Q: The target is ribosomal RNA small subunit methyltransferase E from Bacillaceae.

Target sequence: MQRYFISEDLWNLEDKEVLILDEDFHHVVNVMRKKSGSHFICCHPSEQSYLVEVAEINTDEQTVKCRIIEQLDENKELPVHVTLAQGLPKGDKLDLIVQKATELGIREFVPLKMDRSIVKWDDKKSKKKLQRLKKIAKEASEQSHRQSVPTITNLETVQSLLNRETFDKILIASEYEAKGENHATESFSELLAGIEANDRILVMIGPEGGISEAELQDSILKQAVPIRLGPRILRTETAPMYVLSILSFYLEEWR

Starting nanobody, numbered sequentially: QVQLQESGGGLVQAGGSLRLSCAASGHTLSSYVIGWFRQAPGKEREFVGAINARYGVTSYADSVKDRFTISRDNAKNTVYLEMNNLKPEDTAVYYCAALKRLDDSGYYSDDKAYWGQGTQVTVSS

Co-folded model of the target and the binder:
Amino acid sequence: MQRYFISEDLWNLEDKEVLILDEDFHHVVNVMRKKSGSHFICCHPSEQSYLVEVAEINTDEQTVKCRIIEQLDENKELPVHVTLAQGLPKGDKLDLIVQKATELGIREFVPLKMDRSIVKWDDKKSKKKLQRLKKIAKEASEQSHRQSVPTITNLETVQSLLNRETFDKILIASEYEAKGENHATESFSELLAGIEANDRILVMIGPEGGISEAELQDSILKQAVPIRLGPRILRTETAPMYVLSILSFYLEEWR
Amino acid sequence: QVQLQESGGGLVQAGGSLRLSCAASGHTLSSYVIGWFRQAPGKEREFVGAINARYGVTSYADSVKDRFTISRDNAKNTVYLEMNNLKPEDTAVYYCAALKRLDDSGYYSDDKAYWGQGTQVTVSS
């Protein structure tokens, strides 16, 4: 069944109504050819999903008025809040990363300006790139039947991100070599065992050139945990899929 | 909760050395970043340096960089502040704090820090 993410100002939960506009109007009416009495799903920004029925199509104003039939009892979201922060990669890899990370349940995506990123974004390029990534995230959320669309932030730095003070766990995909009595790179399995419901988890992935020594040390002093992603070298676009797949499997199937 | 006790303070002549200890009980230090702070009379508490006890990564304030060294002994659940080439301006009460996270404004968060009682360091000219 088709699924639409509708902004809060278009809901009237008291009157059991929701309004469909703009691109969603076009998709409902012209692409899917829905009519009065048709059913589909609308997702509220609170992550509540509702079965709705088309009550009225106004082609002059290009609106669809829907009646809320019932609130769906579904649980399609991870039991934690995952932020994926990705060092800017070469080419169009971000499109793939955002699409697949959305399918795997991230709540937030942060493009990172990192020391070893070759790619630079100016203000104009950033706006165009972010607009495209937001569309990719919305379409991936619809197709994977998510209850929400992940947020795509503006370009950030590692320092800006770590200074948010909003994360309960910070994972950084980099090996840390032990010295003397120092602890080596953390076992991913031990970290997984410590995850609690509603934890806010940051996953930080470097660009092709990796995470710099300074970035890694700063992260560790902010209590980031360096994790090893298996015994083989993973490409920068593969690394987030590995981490998110393990989080999804562990939290949704194993436990 | 973690409990911290500083020791090793005292009187020392300028150019001398002193080693402070921060012993922890109740929890292992590996769960924390351990910060050293100091407060001179009539001044605000200032950051000296920190160590992630699990990974051994350290950071220092510019004023003490190259003179102070932070280390730890996991078997004794203790962090050390080794102070060399001491100056009269290093005179202060020194505190250790167990921090779950440093912030961008001062390397500590008051609502998430466990403080020791402090130890006096006096550097005479």

A: All structures and outcomes here are computed predictions, not laboratory measurements.

Q: In the binder's CDR2, Y55 packs against target Y176, H183, I220 and P226 and hydrogen-bonds to Y176, N182 and E186. In CDR3, L102 grazes target L221 and K222. Is Y55W/L102P predicted to bind better?

A: No, far worse. The mutant has no reliable pose, and neither swap can be blamed alone.

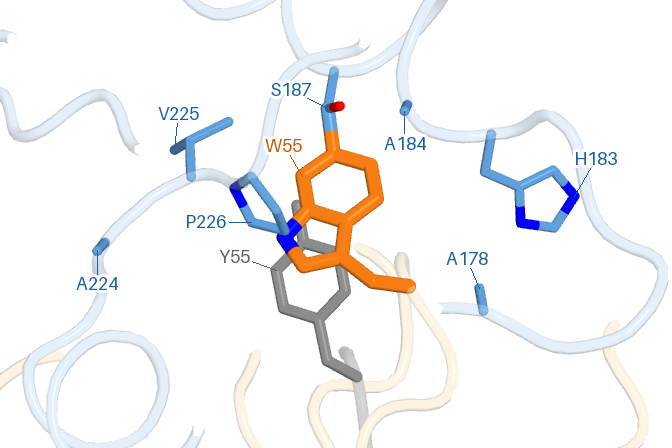
Y55W near target H183, S187 and P226, with the old side chain gray, the new one orange and target residues blue. Throughout, dashed lines are the polar contacts of just the one model drawn; a bond that most other predictions lack is treated as absent in the text.

Q: Binder N52, in CDR2, rests on target I220 and hydrogen-bonds to its backbone. Does N52H/Y55W make the modelled binder stickier?

A: Yes, stickier, and it becomes the parent sequence. H52 stays against I220 and hydrogen-bonds to target Q223. W55 loses tyrosine's hydrogen bonds but adds packing on target A184 and S187. Its broader ring may cover this patch better, though the swaps share the credit.

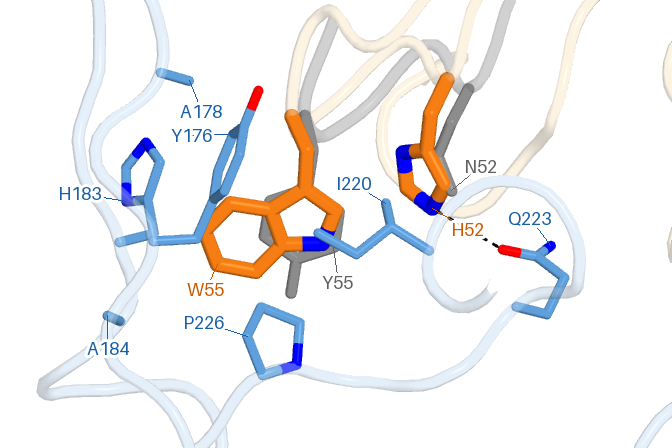
N52H/Y55W with target Y176, H183, I220, Q223 and P226.

Q: Binder V57, in CDR2, sits against target Y176, Q217, I220 and L221. R101, in CDR3, lies on target E165 and hydrogen-bonds to the L162 backbone. Does V57Y/R101Q improve the predicted fit?

A: No, it worsens greatly, leaving no dependable pose. Tyrosine may crowd valine's niche, or glutamine may replace arginine poorly.

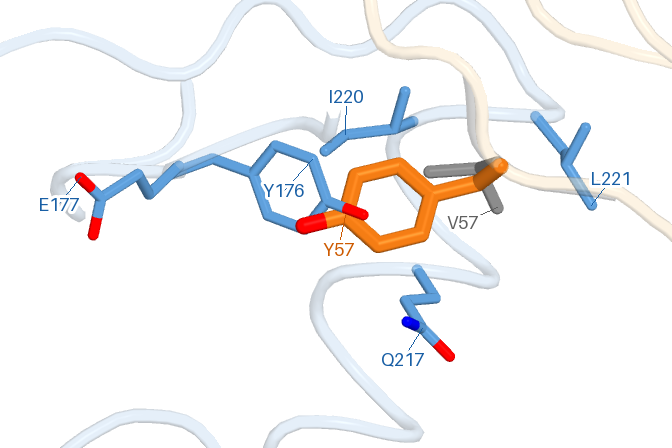
V57Y among target Y176, Q217, I220 and L221.

Q: Binder R54, in CDR2, forms a salt bridge with target E190, and the backbone of CDR3's K100 hydrogen-bonds to target Q223. Is binding expected to be better with R54G/K100I?

A: No, much worse, with no trustworthy pose. Glycine cannot make the salt bridge, a plausible cost, although isoleucine may contribute.

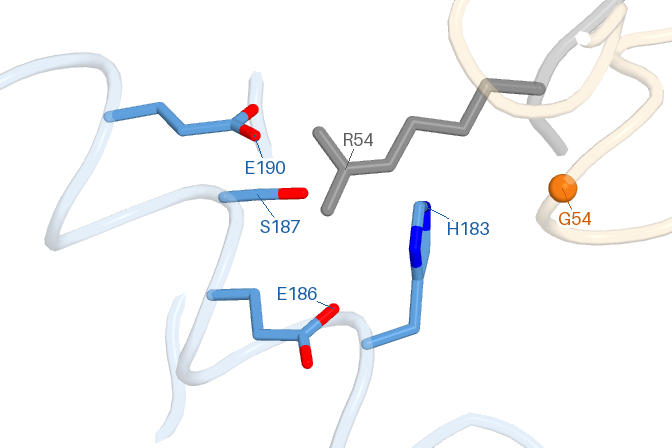
R54G near target E186, S187 and E190.

Q: In the binder's CDR1, the S31 backbone hydrogen-bonds to target Q223, and V33 nestles against target L221 and Q223. Is S31E/V33L predicted to be stickier?

A: No, far less sticky, and its placement is uncertain. Both side chains grow, perhaps beyond the room around Q223.

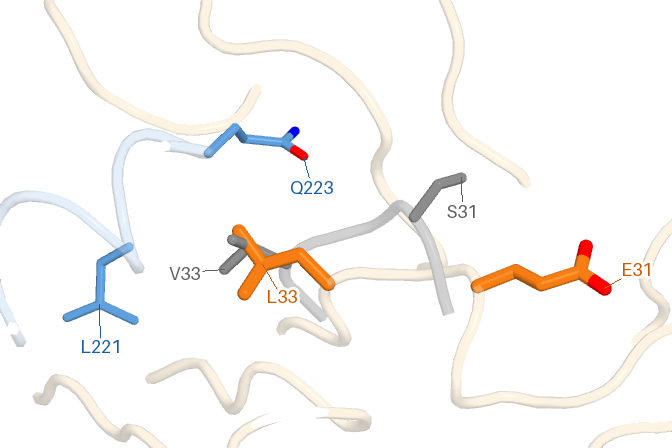
S31E/V33L beside target L221 and Q223.

Q: Binder V57 still occupies its niche by target Y176 and I220, and L102 brushes target L221 and K222. Does V57I/L102H improve computed complementarity?

A: No, it worsens sharply, without a convincing pose. Even one extra carbon at 57 may fit badly, but histidine could equally be responsible.

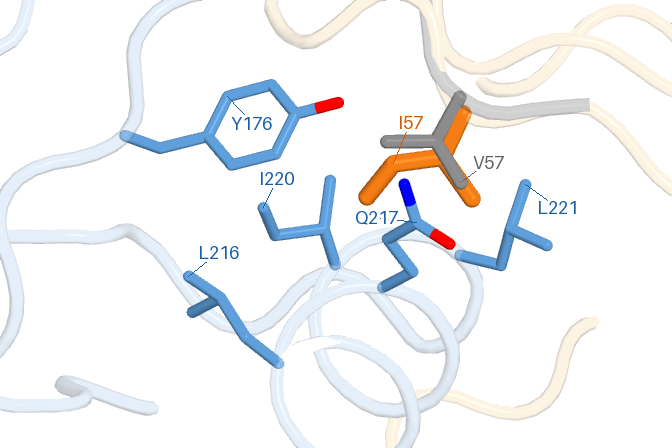
V57I among target Y176, Q217, I220 and L221.

Q: Binder I51, in CDR2, only skims target L221, and S105, in CDR3, has no lasting contact. Is I51L/S105D predicted to bind better?

A: Yes, better, so this is the new parent sequence. Neither new residue steadily touches the target, and hydrogen bonds from binder N74 and D104 to target E181 and N163 disappear. The contacts do not explain the gain.

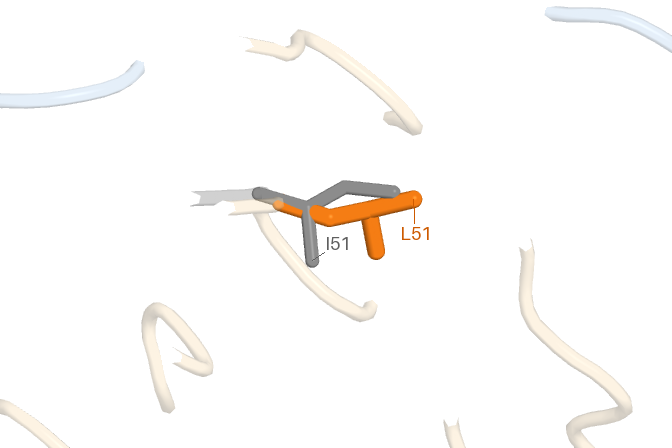
I51L, with no target residue close enough to draw.

Q: Binder R54 pairs with target E190, while D103, in CDR3, sits near the like-charged target E165. Should we expect R54S/D103N to be stickier?

A: No, much less sticky. The pose shifts, S54 just reaches target A178, N103 grazes E165, and binder R101 loses its bond to target L162. Losing the salt bridge probably outweighs any relief from repulsion.

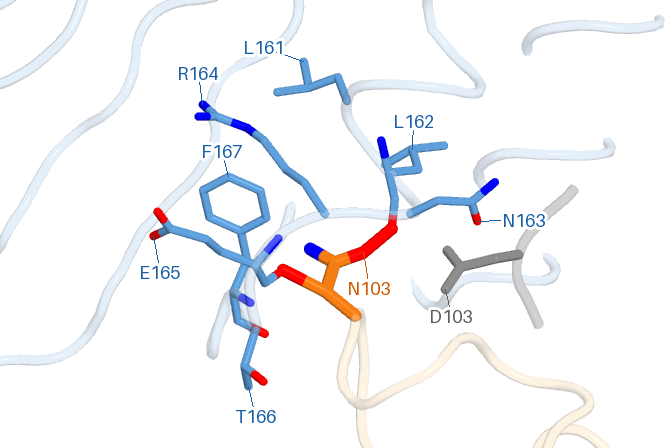
D103N near target L162, N163 and E165.

Q: Binder H52 contacts target I220 and Q223, and L102 now shares a backbone hydrogen bond with target L221. Does H52S/L102F improve the modelled fit?

A: No, it is far poorer, and no clear pose emerges. Serine may leave a gap at I220, or phenylalanine may disturb CDR3.

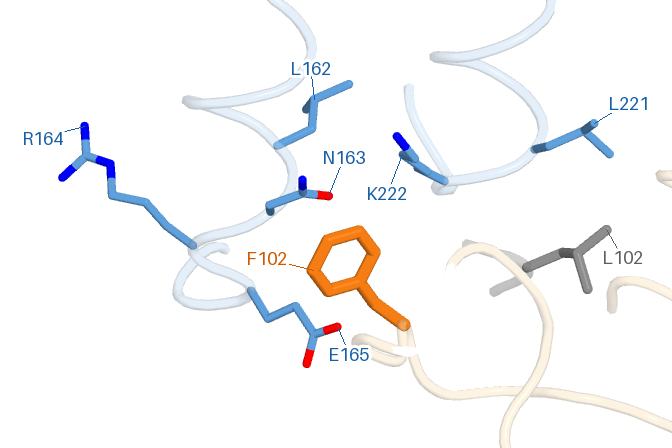
L102F near target E165, L221 and K222.

Q: Binder L29, in CDR1, makes no steady contact, and D103 still faces target E165. Is predicted binding better with L29I/D103G?

A: Yes, better, and both swaps enter the parent sequence. I29 stays off the target, and G103 lightly touches target K222. Binder R101 gains a salt bridge with E165, and D104 regains its bond to target N163. Removing the repelling acid likely helps, though it is not tested alone.

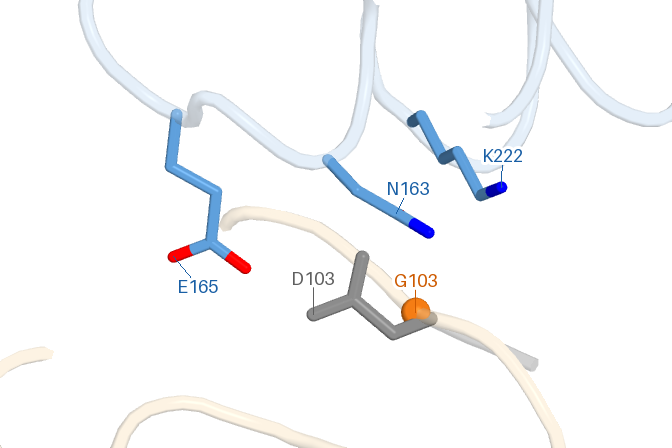
D103G with target N163, E165 and K222.

Q: The backbones of binder S31 and L102 hydrogen-bond to target Q223 and L221, respectively. Does S31D/L102P make the modelled binder stickier?

A: No, far less sticky. In a shifted pose, D31 hardly meets Q223, while P102 packs on target D168, I170 and Q223. Binder R101 trades target L162 and E165 for a salt bridge with D168. As with S31E, an acid at 31 may be unwelcome.

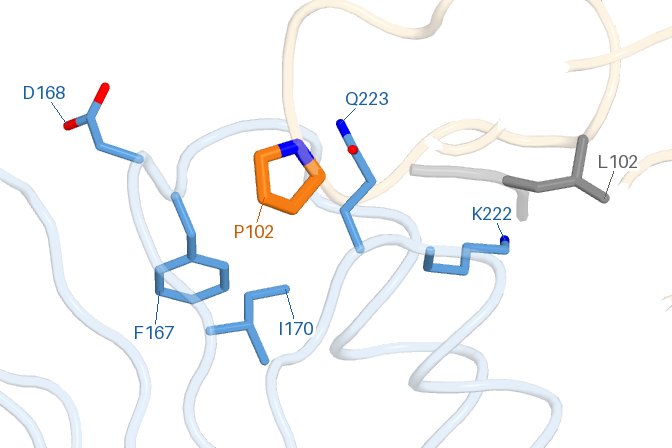
L102P near target D168, I170 and Q223.

Q: Binder V33 leans on target L221. R101 bonds to the target's L162 backbone, pairs with E165, and lies against Q223 and the like-charged K222. Does V33A/R101F improve predicted complementarity?

A: No, it worsens greatly, with no credible pose. Alanine offers less packing, and phenylalanine cannot supply arginine's polar bonds; either could matter.

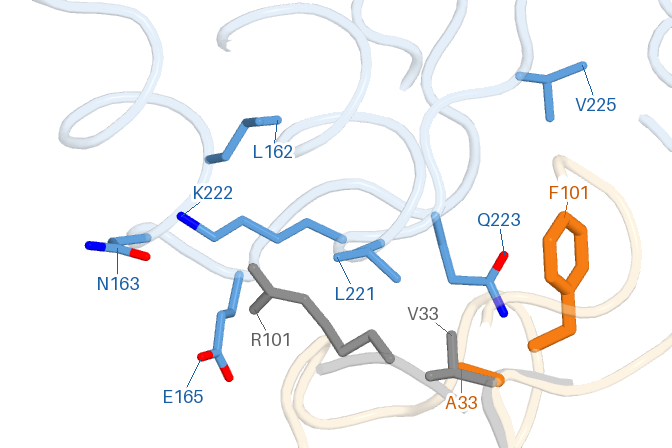
V33A/R101F with target L162, E165, L221 and Q223.

Q: Binder V57 retains its packing around target I220, and R101 its bonds to target L162 and E165. Is V57T/R101Y expected to bind better?

A: No, much worse, and the pose is unresolved. Threonine brings a hydroxyl into a largely greasy niche, and tyrosine removes the positive charge. Either might be the cause.

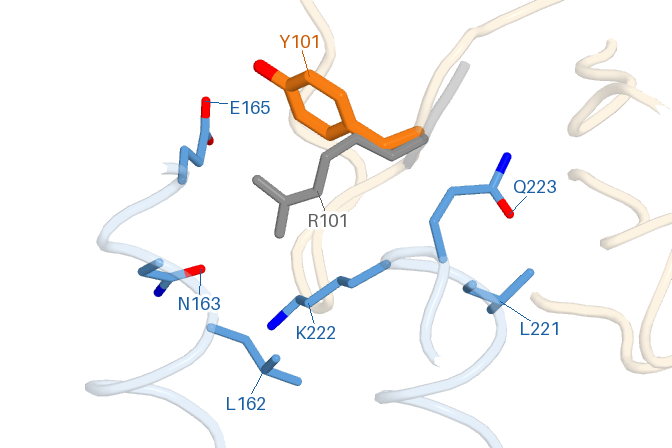
R101Y near target L162, E165 and K222.

Q: Binder L102 has its backbone bond to target L221, while K112, in CDR3, has no steady contact. Is L102P/K112Y predicted to be stickier?

A: Yes, stickier, making it the parent sequence. P102 packs on target D168 and I170, while Y112 makes no lasting contact. Binder V33 gains packing and a backbone bond with target Q223, and R54 settles against target S187. Binder K100 loses its bond to Q223, and R101 leaves L162 and E165. Proline may reshape the loop usefully, but its two earlier failures suggest that this depends on the surrounding sequence.

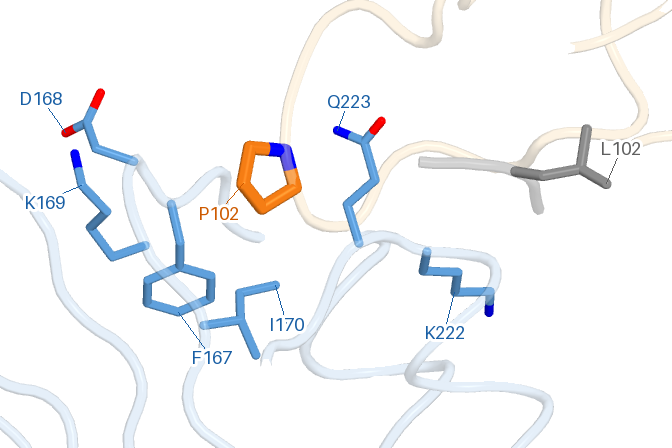
L102P beside target D168, I170 and K222.

Q: In the binder's CDR3, L99 rests on target K222 and Q223, and G103 shares a backbone hydrogen bond with K222. Does L99A/G103P improve the computed fit?

A: No, it worsens drastically, without a reliable pose. Alanine trims the packing surface, and proline restricts the backbone and removes its hydrogen-bond donor. Either could unseat the loop.

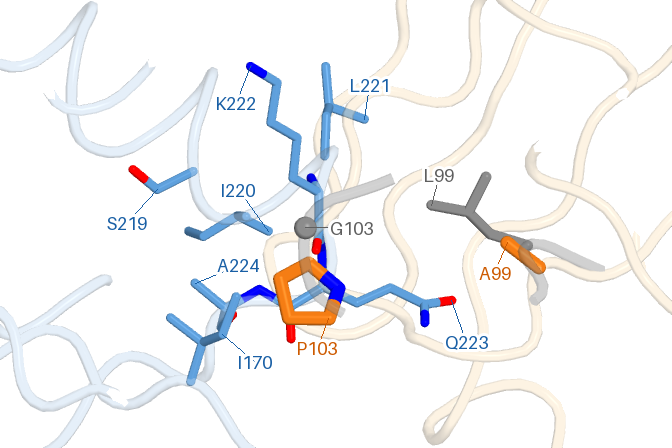
L99A/G103P near target L221, K222 and Q223.

Q: Which design comes out best?

A: The one carrying L29I/I51L/N52H/Y55W/L102P/D103G/S105D/K112Y. It is predicted to bind far better than the start, with a confidently modelled interface.

Its sequence: QVQLQESGGGLVQAGGSLRLSCAASGHTISSYVIGWFRQAPGKEREFVGALHARWGVTSYADSVKDRFTISRDNAKNTVYLEMNNLKPEDTAVYYCAALKRPGDDGYYSDDYAYWGQGTQVTVSS

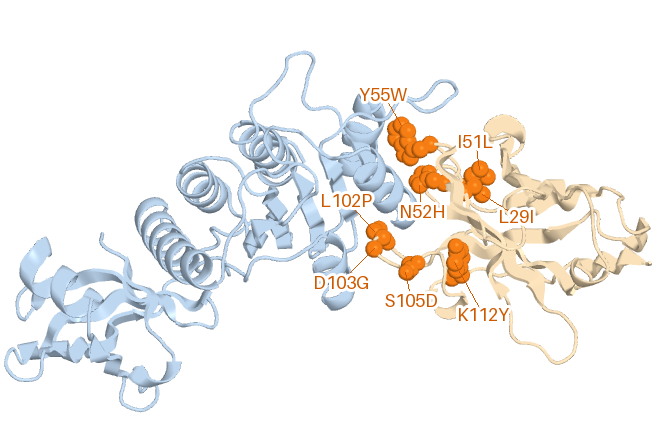
The final complex, with the target pale blue, the binder pale orange and side chains that differ from the start as orange spheres.

Q: What does this target want from a binder?

A: In CDR2, the predictions favor tryptophan at 55, spread over target Y176, A178, S187, I220 and P226, together with histidine at 52 against I220. They also favor compact, nonpolar valine at 57 by target Y176 and L221, and arginine at 54 to pair with target E190.

Along target L221 to Q223, they favor binder V33 and L99 for packing, and glycine at 103 for a backbone bond to K222. Proline at 102 can cover target D168 and I170 in the right sequence context. Arginine at 101 looks worth keeping, although it ends up on target T166 without its salt bridge.

The predictions argue against acids at binder positions 31 and 103, resizing V33, replacing V57, removing either arginine's charge, and shrinking L99 while putting proline at 103. Because every swap comes paired, these warnings about individual positions remain inferences.